Client: My target is a CSD domain-containing protein: MAPRQVGIVKSFNDEKGFGLITPAGGGADLFVHFRNIQASGFKSLKEGQQVTFVAVQGQKGMQANEVITEE

My starting antibody Fv is: VH: EVKLEESGGGLVQPGGSMKLSCAASGFTFSDYYMNWVRQSPEKGLEWVAEIETKTNSYAIYYAESVKERFTILRDDSKSSVYLQMNSLRAEDTGIYYCSRLPEPSDPDTQYGLDVWGAGTTVTVSS VL: DIQMTQSPTSLSASVGETVTITCRTSENVGESLTWYQQKQGKSPQVLVYNADDLADGVPSRFSGSGSGTQYSLKINSLQPEDFGTYYCQHLYSDVPTFGGGTKLEIK

Folding the sequences together gives this model.
């Protein structure tokens, strides 16, 4: 089980439903798809928003799963 | 050739059980979420269940109408997905399709059920 | 669950006409809406991904548009092979529901 990490939303395209998260502990940015955001209603992120997530190895690079927004 | 082939349908009485199978070939099965979708004249296409990839810990989702009665399973070593159906009801009658959904891994992913099998018919009747 | 309302339920049109089929969603689904075509006796085939991204091999007379809660599939210059049933589906949530379908009959 991969540990939860803290990150900052680098970008998110609301219309397309994907973006990038920069991990606070360093390393490459992670791809985030809206399906992997844990929120009610329209699943979206804002640039600069702090999140927590589980990093996983995807088919074309690192992905952020179980993404939770923090205030 | 990318192909999905369903089997296991037939006639069953209400309250009965049935297991459907879907065999995949021509693509990397483990890269795809697998879905069951059913069709009836009354409701048209109705999504039933999805099982995701190892990357997503094989997460499973069900339509409310089948939750706790149906079980979706996958076996990546056999490139197969299954649907165990219990406590069958007349409203479960229809053609059951297996379909794949690409795991969303980058901005270029075309996100939709792009390959469907020909379907297997399930009839729940007294 | 997100409610998907397609209109019209059925449509008759002549070869060469232009038709528009609509899909209204009860919640914002962004671009996560996919259009399928199903010909009689066949399984569905994808026409348009992500609201407006035409699938490979689909004629350019098909186009999708919309966002939020209102989506359209437009078919320019209808051909005899366009006869069949069209479905929208959202892929926004864990329960990716379909619309009720639009049966297109060519006069």
């Amino acid at each position: 089980m991969a540990p939860r990490q803290v990150g900052i939303v680098k970008s998110f395209n609301d219309e397309k439903g994907f973006g990038l998260i920069t991990p606070a502990g360093g390393g490459a940015d992670l791809f985030v798809h809206f399906r992997n955001i844990q929120a009610s209603g329209f699943k979206s992120l804002k640039e600069g928003q702090q999140v927590t997530f589980v990093a996983v190895q995807g088919q074309k690079g690192m992905q952020a799963n179980e993404v939770i927004t923090e205030e | 050739e990318v192909k999905l082939e369903e089997s296991g349908g037939g006639l069953v009485q209400p309250g009965g059980s049935m297991k459907l199978s879907c065999a995949a070939s021509g693509f990397t099965f483990s890269d795809y979420y697998m879905n069951w979708v059913r069709q009836s004249p009354e409701k048209g296409l109705e999504w039933v269940a999805e099982i995701e990839t190892k990357t997503n810990s094989y997460a499973i989702y069900y339509a409310e109408s089948v939750k706790e009665r149906f079980t979706i399973l996958r076996d990546d070593s056999k490139s197969s997905v299954y649907l165990q159906m219990n406590s069958l009801r007349a409203e479960d009658t229809g053609i059951y399709y297996c379909s794949r959904l690409p795991e969303p891994s980058d901005p270029d992913t075309q996100y939709g059920l792009d390959v469907w099998g020909a379907g297997t018919t399930v009839t729940v009747s007294s | 669950d997100i409610q998907m309302t397609q209109s019209p339920t059925s449509l008759s049109a002549s070869v060469g006409e232009t038709v528009t089929i609509t899909c209204r969603t009860s919640e914002n689904v962004g671009e996560s809406l996919t259009w399928y075509q199903q010909k009689q006796g066949k399984s569905p085939q994808v026409l348009v991904y992500n609201a407006d991204d035409l699938a490979d091999g689909v004629p350019s007379r098909f186009s999708g548009s919309g966002s939020g809660t209102q989506y359209s599939l437009k078919i320019n210059s209808l051909q005899p092979e366009d006869f069949g049933t069209y479905y929208c589906q959202h892929l926004y949530s864990d329960v990716p529901t379909f619309g009720g379908g639009t049966k297109l009959e060519i006069k």

Where do they meet?

Consultant: Numbering sequentially along each chain, target Arg35 forms salt bridges with heavy-chain Glu50 and Glu52 and light-chain Asp94. CDR-H3 covers target Phe18, Phe31, His33 and Lys60, while the light chain meets target Glu15, Lys16, Phe34 and Phe42. All structures and outcomes here come from comparing computed models, not from measurements.

Client: Heavy-chain Glu103 and Ser105 skim the area around target Gln59, and light-chain Gly30 grazes target Glu15 and Phe42. Would a heavy-chain Glu103→Thr/Ser105→Asp/light-chain Gly30→Asp variant lose grip?

Consultant: Yes, its predicted grip loosens sharply. No reliable pose emerges to explain why, so the start remains our reference, the design to beat.

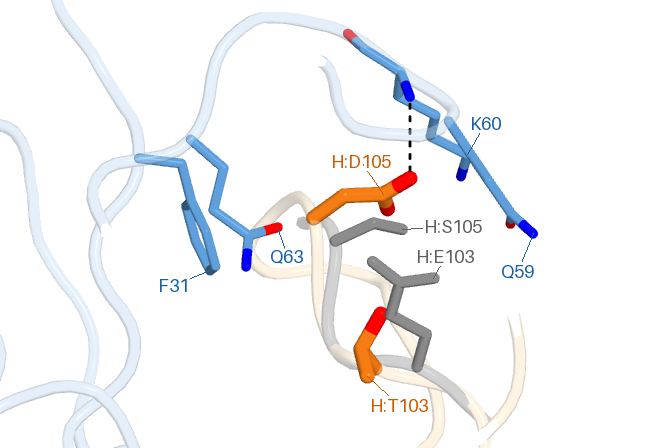
Heavy-chain Glu103→Thr/Ser105→Asp near target Phe31, Gln59, Lys60 and Gln63, with old side chains gray, new ones orange and target residues blue. Only one of the repeated predictions is pictured each time, with dashes for its possible hydrogen bonds; some don't hold up in repeat predictions, and the text doesn't count them.

Client: Heavy-chain Asn56, in CDR-H2, hydrogen-bonds to target Asn65. Is heavy-chain Asn56→Gln/Glu103→Ile worth it?

Consultant: Probably, yes. A gain in binding is predicted, making this the reference. The glutamine hydrogen-bonds to target Asn36 and the Arg35 backbone, while the isoleucine rests against target His33 and Arg35. Either longer polar reach or added packing could be responsible.

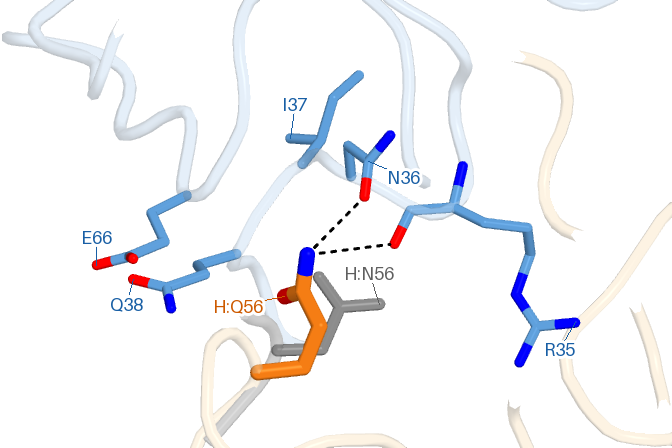
Heavy-chain Asn56→Gln near target Arg35 and Asn36, with the old binder laid onto the new pose.

Client: Heavy-chain Asp31, in CDR-H1, now lacks a steady partner. Would heavy-chain Asp31→His/Ile103→Glu, giving up that isoleucine packing, tighten or loosen the grip?

Consultant: Tighten it, in the model, so this becomes the reference. The pose shifts: the histidine lies against target Gln59 and hydrogen-bonds to it through its own backbone, while heavy-chain Thr55 and Gln56 bond to target Asn65. The restored glutamate makes little contact, though either edit could drive the shift.

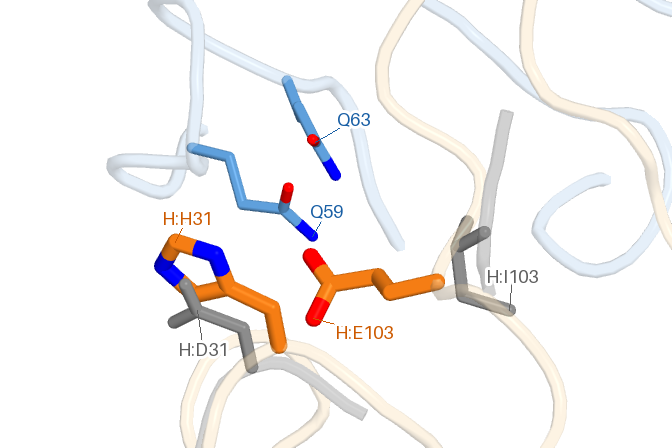
Heavy-chain Asp31→His/Ile103→Glu near target Gln59 and Gln63, with the old binder laid onto the new pose.

Client: Heavy-chain Tyr111, in CDR-H3, touches target His33 and hydrogen-bonds to Arg35; light-chain Asn50 brushes target Lys16. Would heavy-chain Tyr111→Phe/light-chain Asn50→Lys lose grip?

Consultant: Yes, a large loss is predicted. The phenylalanine keeps the packing without the hydrogen bond, the lysine finds no stable partner, and light-chain Asp53 loses its salt bridge to target Lys16. Repulsion between the lysines may contribute.

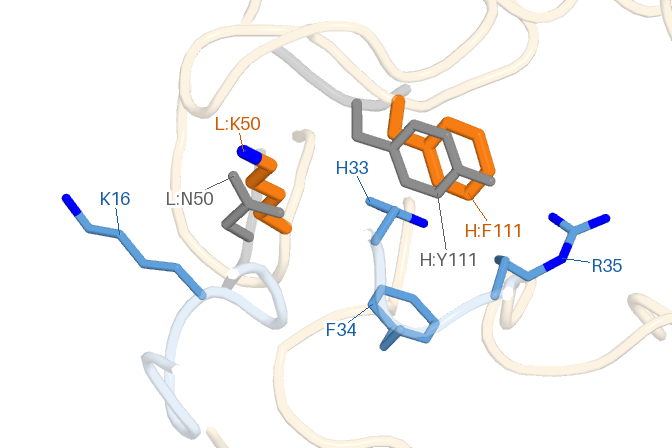
Heavy-chain Tyr111→Phe/light-chain Asn50→Lys near target Lys16, His33, Phe34 and Arg35.

Client: Heavy-chain His31 holds target Gln59, and heavy-chain Pro107 sits on target Phe18. Is heavy-chain His31→Met/Pro107→Phe worthwhile?

Consultant: Probably not; binding is predicted to fall steeply, with no dependable pose. Losing proline's rigidity might unsettle CDR-H3, but the edits cannot be separated.

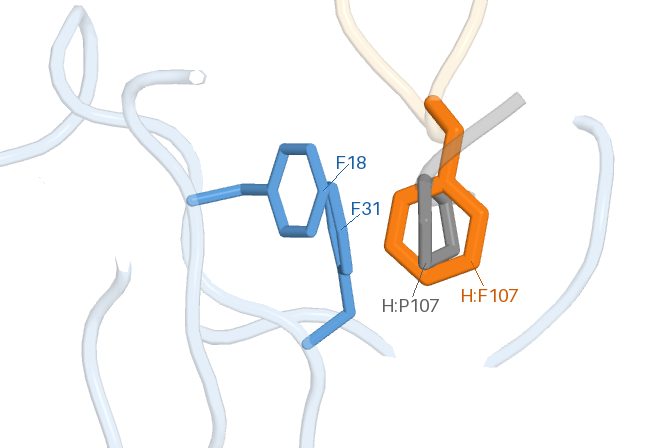
Heavy-chain Pro107→Phe beside target Phe18 and Phe31.

Client: Heavy-chain Asp106 salt-bridges target Lys60, and light-chain Ser32 touches target Phe34. Would heavy-chain Asp106→Tyr/light-chain Ser32→Tyr tighten or loosen the grip?

Consultant: Loosen it greatly, by prediction. The pose is uncertain, so a lost charge pair and crowding by the rings are only plausible explanations.

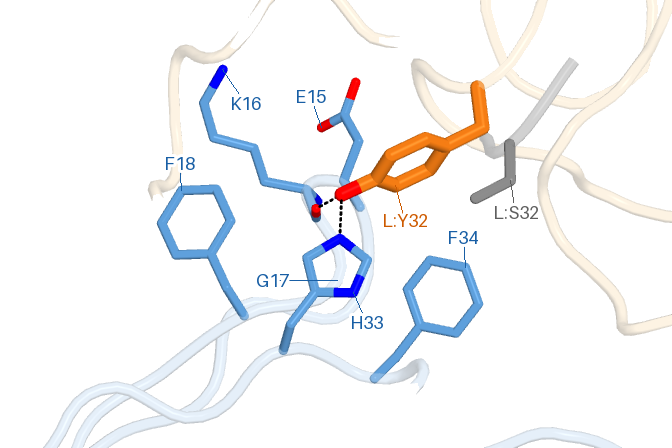
Light-chain Ser32→Tyr near target Glu15, Lys16, Phe18 and Phe34.

Client: Heavy-chain Pro104 rests on target His33, and light-chain Asp52 grazes target Lys16. Would heavy-chain Pro104→Thr/light-chain Asp52→Asn lose grip?

Consultant: Yes, much weaker binding is expected. There are no trustworthy contacts to inspect, though this proline may also help shape CDR-H3.

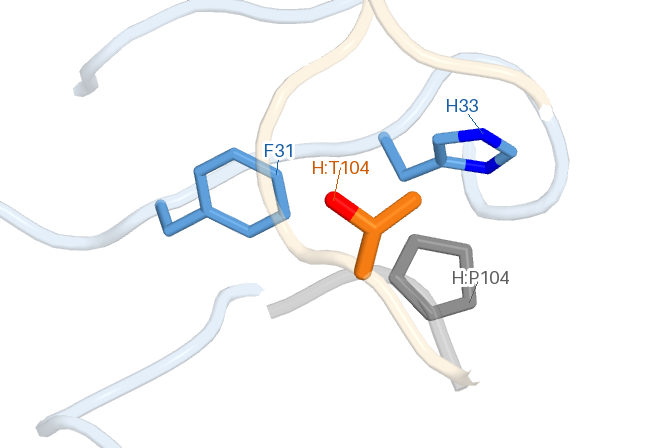
Heavy-chain Pro104→Thr near target Phe31 and His33, with the variant laid onto the earlier pose.

Client: I'm thinking about light-chain Asp94→Ser, at the CDR-L3 salt bridge to target Arg35. Worth it?

Consultant: Probably not; binding is predicted to fall. Serine hardly reaches the arginine, and light-chain Asp53 also loses its bridge to target Lys16. This lone edit suggests the negative charge is useful here.

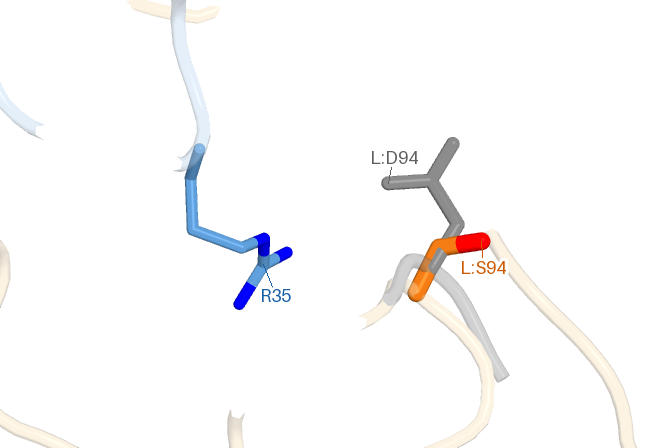
Light-chain Asp94→Ser beside target Arg35.

Client: Light-chain Ser93 only brushes target Arg35. Would heavy-chain Pro107→Val/light-chain Ser93→Asn, which also alters the contact with target Phe18, tighten or loosen the grip?

Consultant: Loosen it considerably, the model suggests, leaving no convincing pose. Valine is hydrophobic but lacks the backbone constraint that proline may supply.

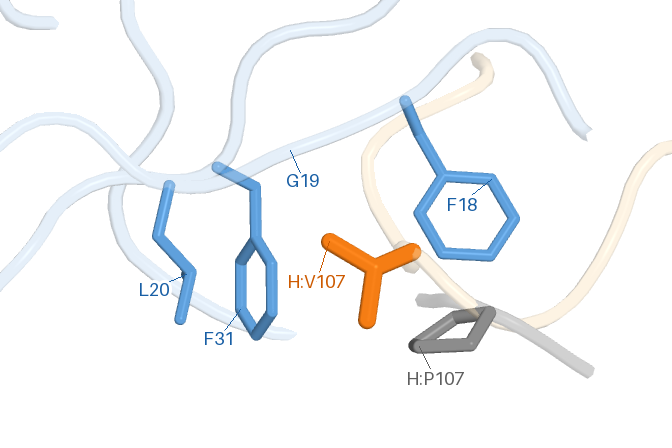
Heavy-chain Pro107→Val near target Phe18, Leu20 and Phe31.

Client: With smaller replacements at those same contacts, would heavy-chain Pro107→Ala/light-chain Ser93→Thr lose grip?

Consultant: Yes, its computed grip drops sharply. Alanine still touches target Phe18 and threonine stays marginal, but packing on target Gln59, Phe34 and Phe42 is reduced elsewhere, despite new hydrogen bonds. That fits a shaping role for heavy-chain Pro107, although no variant isolates it.

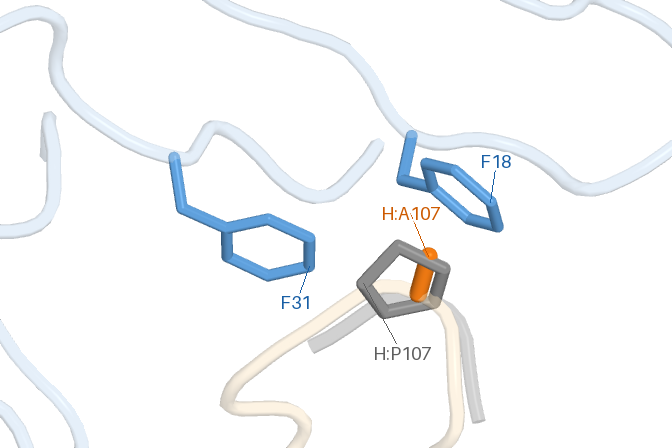
Heavy-chain Pro107→Ala beside target Phe18 and Phe31.

Client: Is heavy-chain Asp106→Tyr/Tyr111→Met worth it? It replaces partners of target Lys60, His33 and Arg35.

Consultant: Probably not; predicted binding falls a long way, and the pose is unresolved. Removing a salt bridge and an aromatic contact together may leave CDR-H3 poorly anchored.

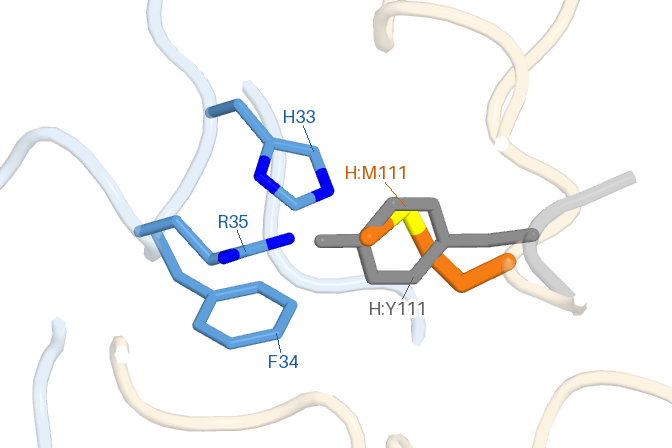
Heavy-chain Tyr111→Met near target His33, Phe34 and Arg35.

Client: Heavy-chain Ser105 lies against target Gln59. Would heavy-chain Ser105→Ile/Tyr111→Ser/light-chain Asp94→Ser, also changing two partners of target Arg35, tighten or loosen the grip?

Consultant: Loosen it markedly, by prediction. Isoleucine touches target Gln59 and Lys60, but neither new serine holds target Arg35, which probably outweighs the extra packing.

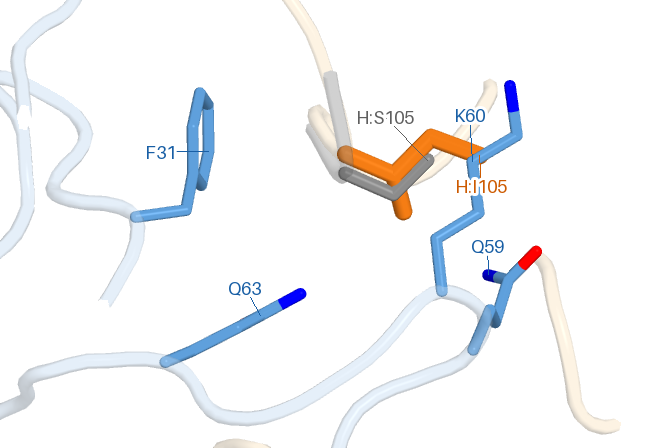
Heavy-chain Ser105→Ile near target Phe31, Gln59, Lys60 and Gln63.

Client: Light-chain Glu31 pairs with target Lys16 but sits against the like-charged Glu15. Light-chain Tyr92 covers target Phe34, Phe42 and Lys43, and heavy-chain Tyr111 still meets target His33 and Arg35. Would heavy-chain Tyr111→Phe/light-chain Glu31→Arg/Tyr92→Trp lose grip?

Consultant: No, its predicted grip tightens, and it becomes the reference. Arginine gives up the salt bridge but touches target Glu15 without the repulsion. Tryptophan covers the same patch as before, phenylalanine adds target Phe34, and the backbones of light-chain Leu91 and Ser93 hydrogen-bond to target Arg35. The same phenylalanine appears in an earlier, poorer variant, so its companions seem to matter.

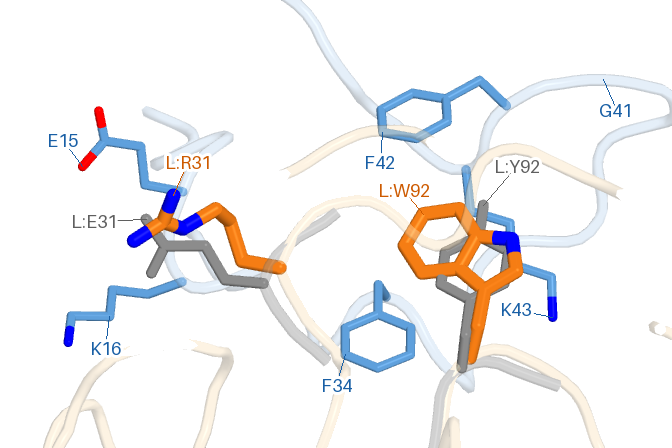
Light-chain Glu31→Arg/Tyr92→Trp near target Glu15, Lys16, Phe34, Phe42 and Lys43.

Client: Light-chain Val29, in CDR-L1, makes no lasting target contact. Is light-chain Val29→Ile worth it?

Consultant: Probably, yes. Stronger binding is predicted, so it joins the reference. Isoleucine has no steady target partner either, so contacts don't explain the gain; it might support the loop from within.

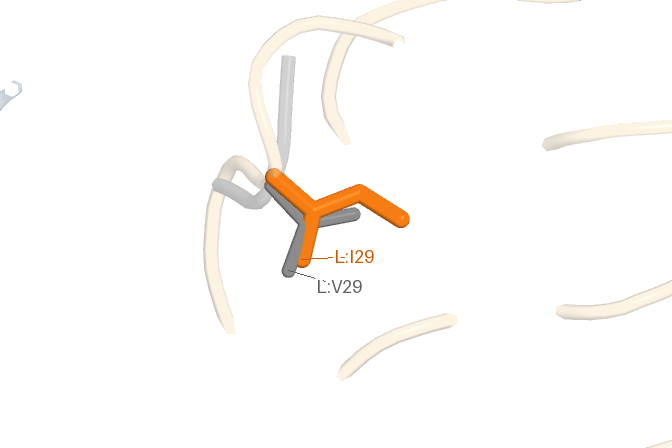
Light-chain Val29→Ile, with no target residue close enough to draw.

Client: Would heavy-chain Pro104→His, at the contact with target His33, tighten or loosen the grip?

Consultant: Loosen it severely, in the model. Histidine touches target His33 and Arg35 and hydrogen-bonds to Asn36, yet other binder residues lose contacts with target Gln59, Phe34 and Arg35. As with threonine here, losing proline may disturb the loop.

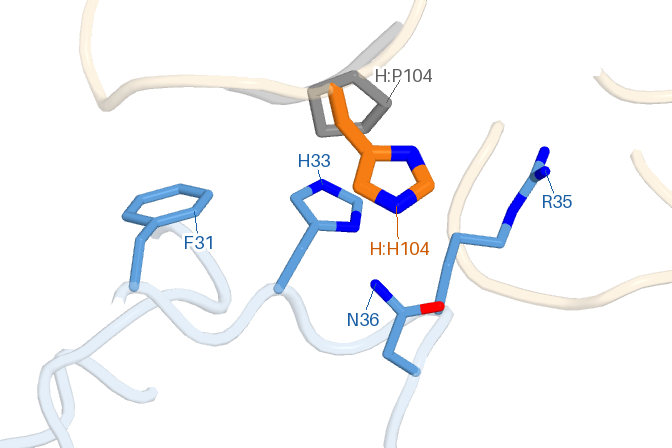
Heavy-chain Pro104→His near target Phe31, His33, Arg35 and Asn36.

Client: Which design comes out best?

Consultant: The one carrying heavy-chain Asp31→His/Asn56→Gln/Tyr111→Phe and light-chain Val29→Ile/Glu31→Arg/Tyr92→Trp. It has a confidently modelled interface and is predicted to bind far better than the start: VH: EVKLEESGGGLVQPGGSMKLSCAASGFTFSHYYMNWVRQSPEKGLEWVAEIETKTQSYAIYYAESVKERFTILRDDSKSSVYLQMNSLRAEDTGIYYCSRLPEPSDPDTQFGLDVWGAGTTVTVSS VL: DIQMTQSPTSLSASVGETVTITCRTSENIGRSLTWYQQKQGKSPQVLVYNADDLADGVPSRFSGSGSGTQYSLKINSLQPEDFGTYYCQHLWSDVPTFGGGTKLEIK

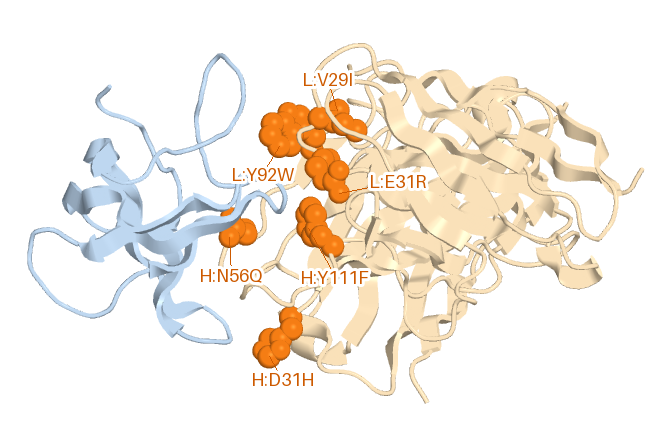
The final complex, with the target pale blue, the binder pale orange and side chains that differ from the start as orange spheres.

Client: So what does this target want?

Consultant: The predictions favor acids around target Arg35, chiefly heavy-chain Glu50 and Glu52. Light-chain Asp94 also fares better than serine, though its bridge is not evident in the final model. They favor aromatic rings at heavy-chain 111, against target His33, Phe34 and Arg35, and at light-chain 92, against target Phe34, Phe42 and Lys43. Heavy-chain Pro104 and Pro107 suit target His33 and Phe18, with heavy-chain Asp106 pairing with target Lys60.

Around that core, they favor heavy-chain His31 by target Gln59, heavy-chain Gln56 by target Asn65 and light-chain Arg31 by target Glu15, each supported only in combination, while light-chain Ile29 helps on its own. They argue against replacing the CDR-H3 prolines or stripping partners from target Arg35 and Lys60, and more tentatively against lysine at light-chain 50 or bulk at light-chain 32.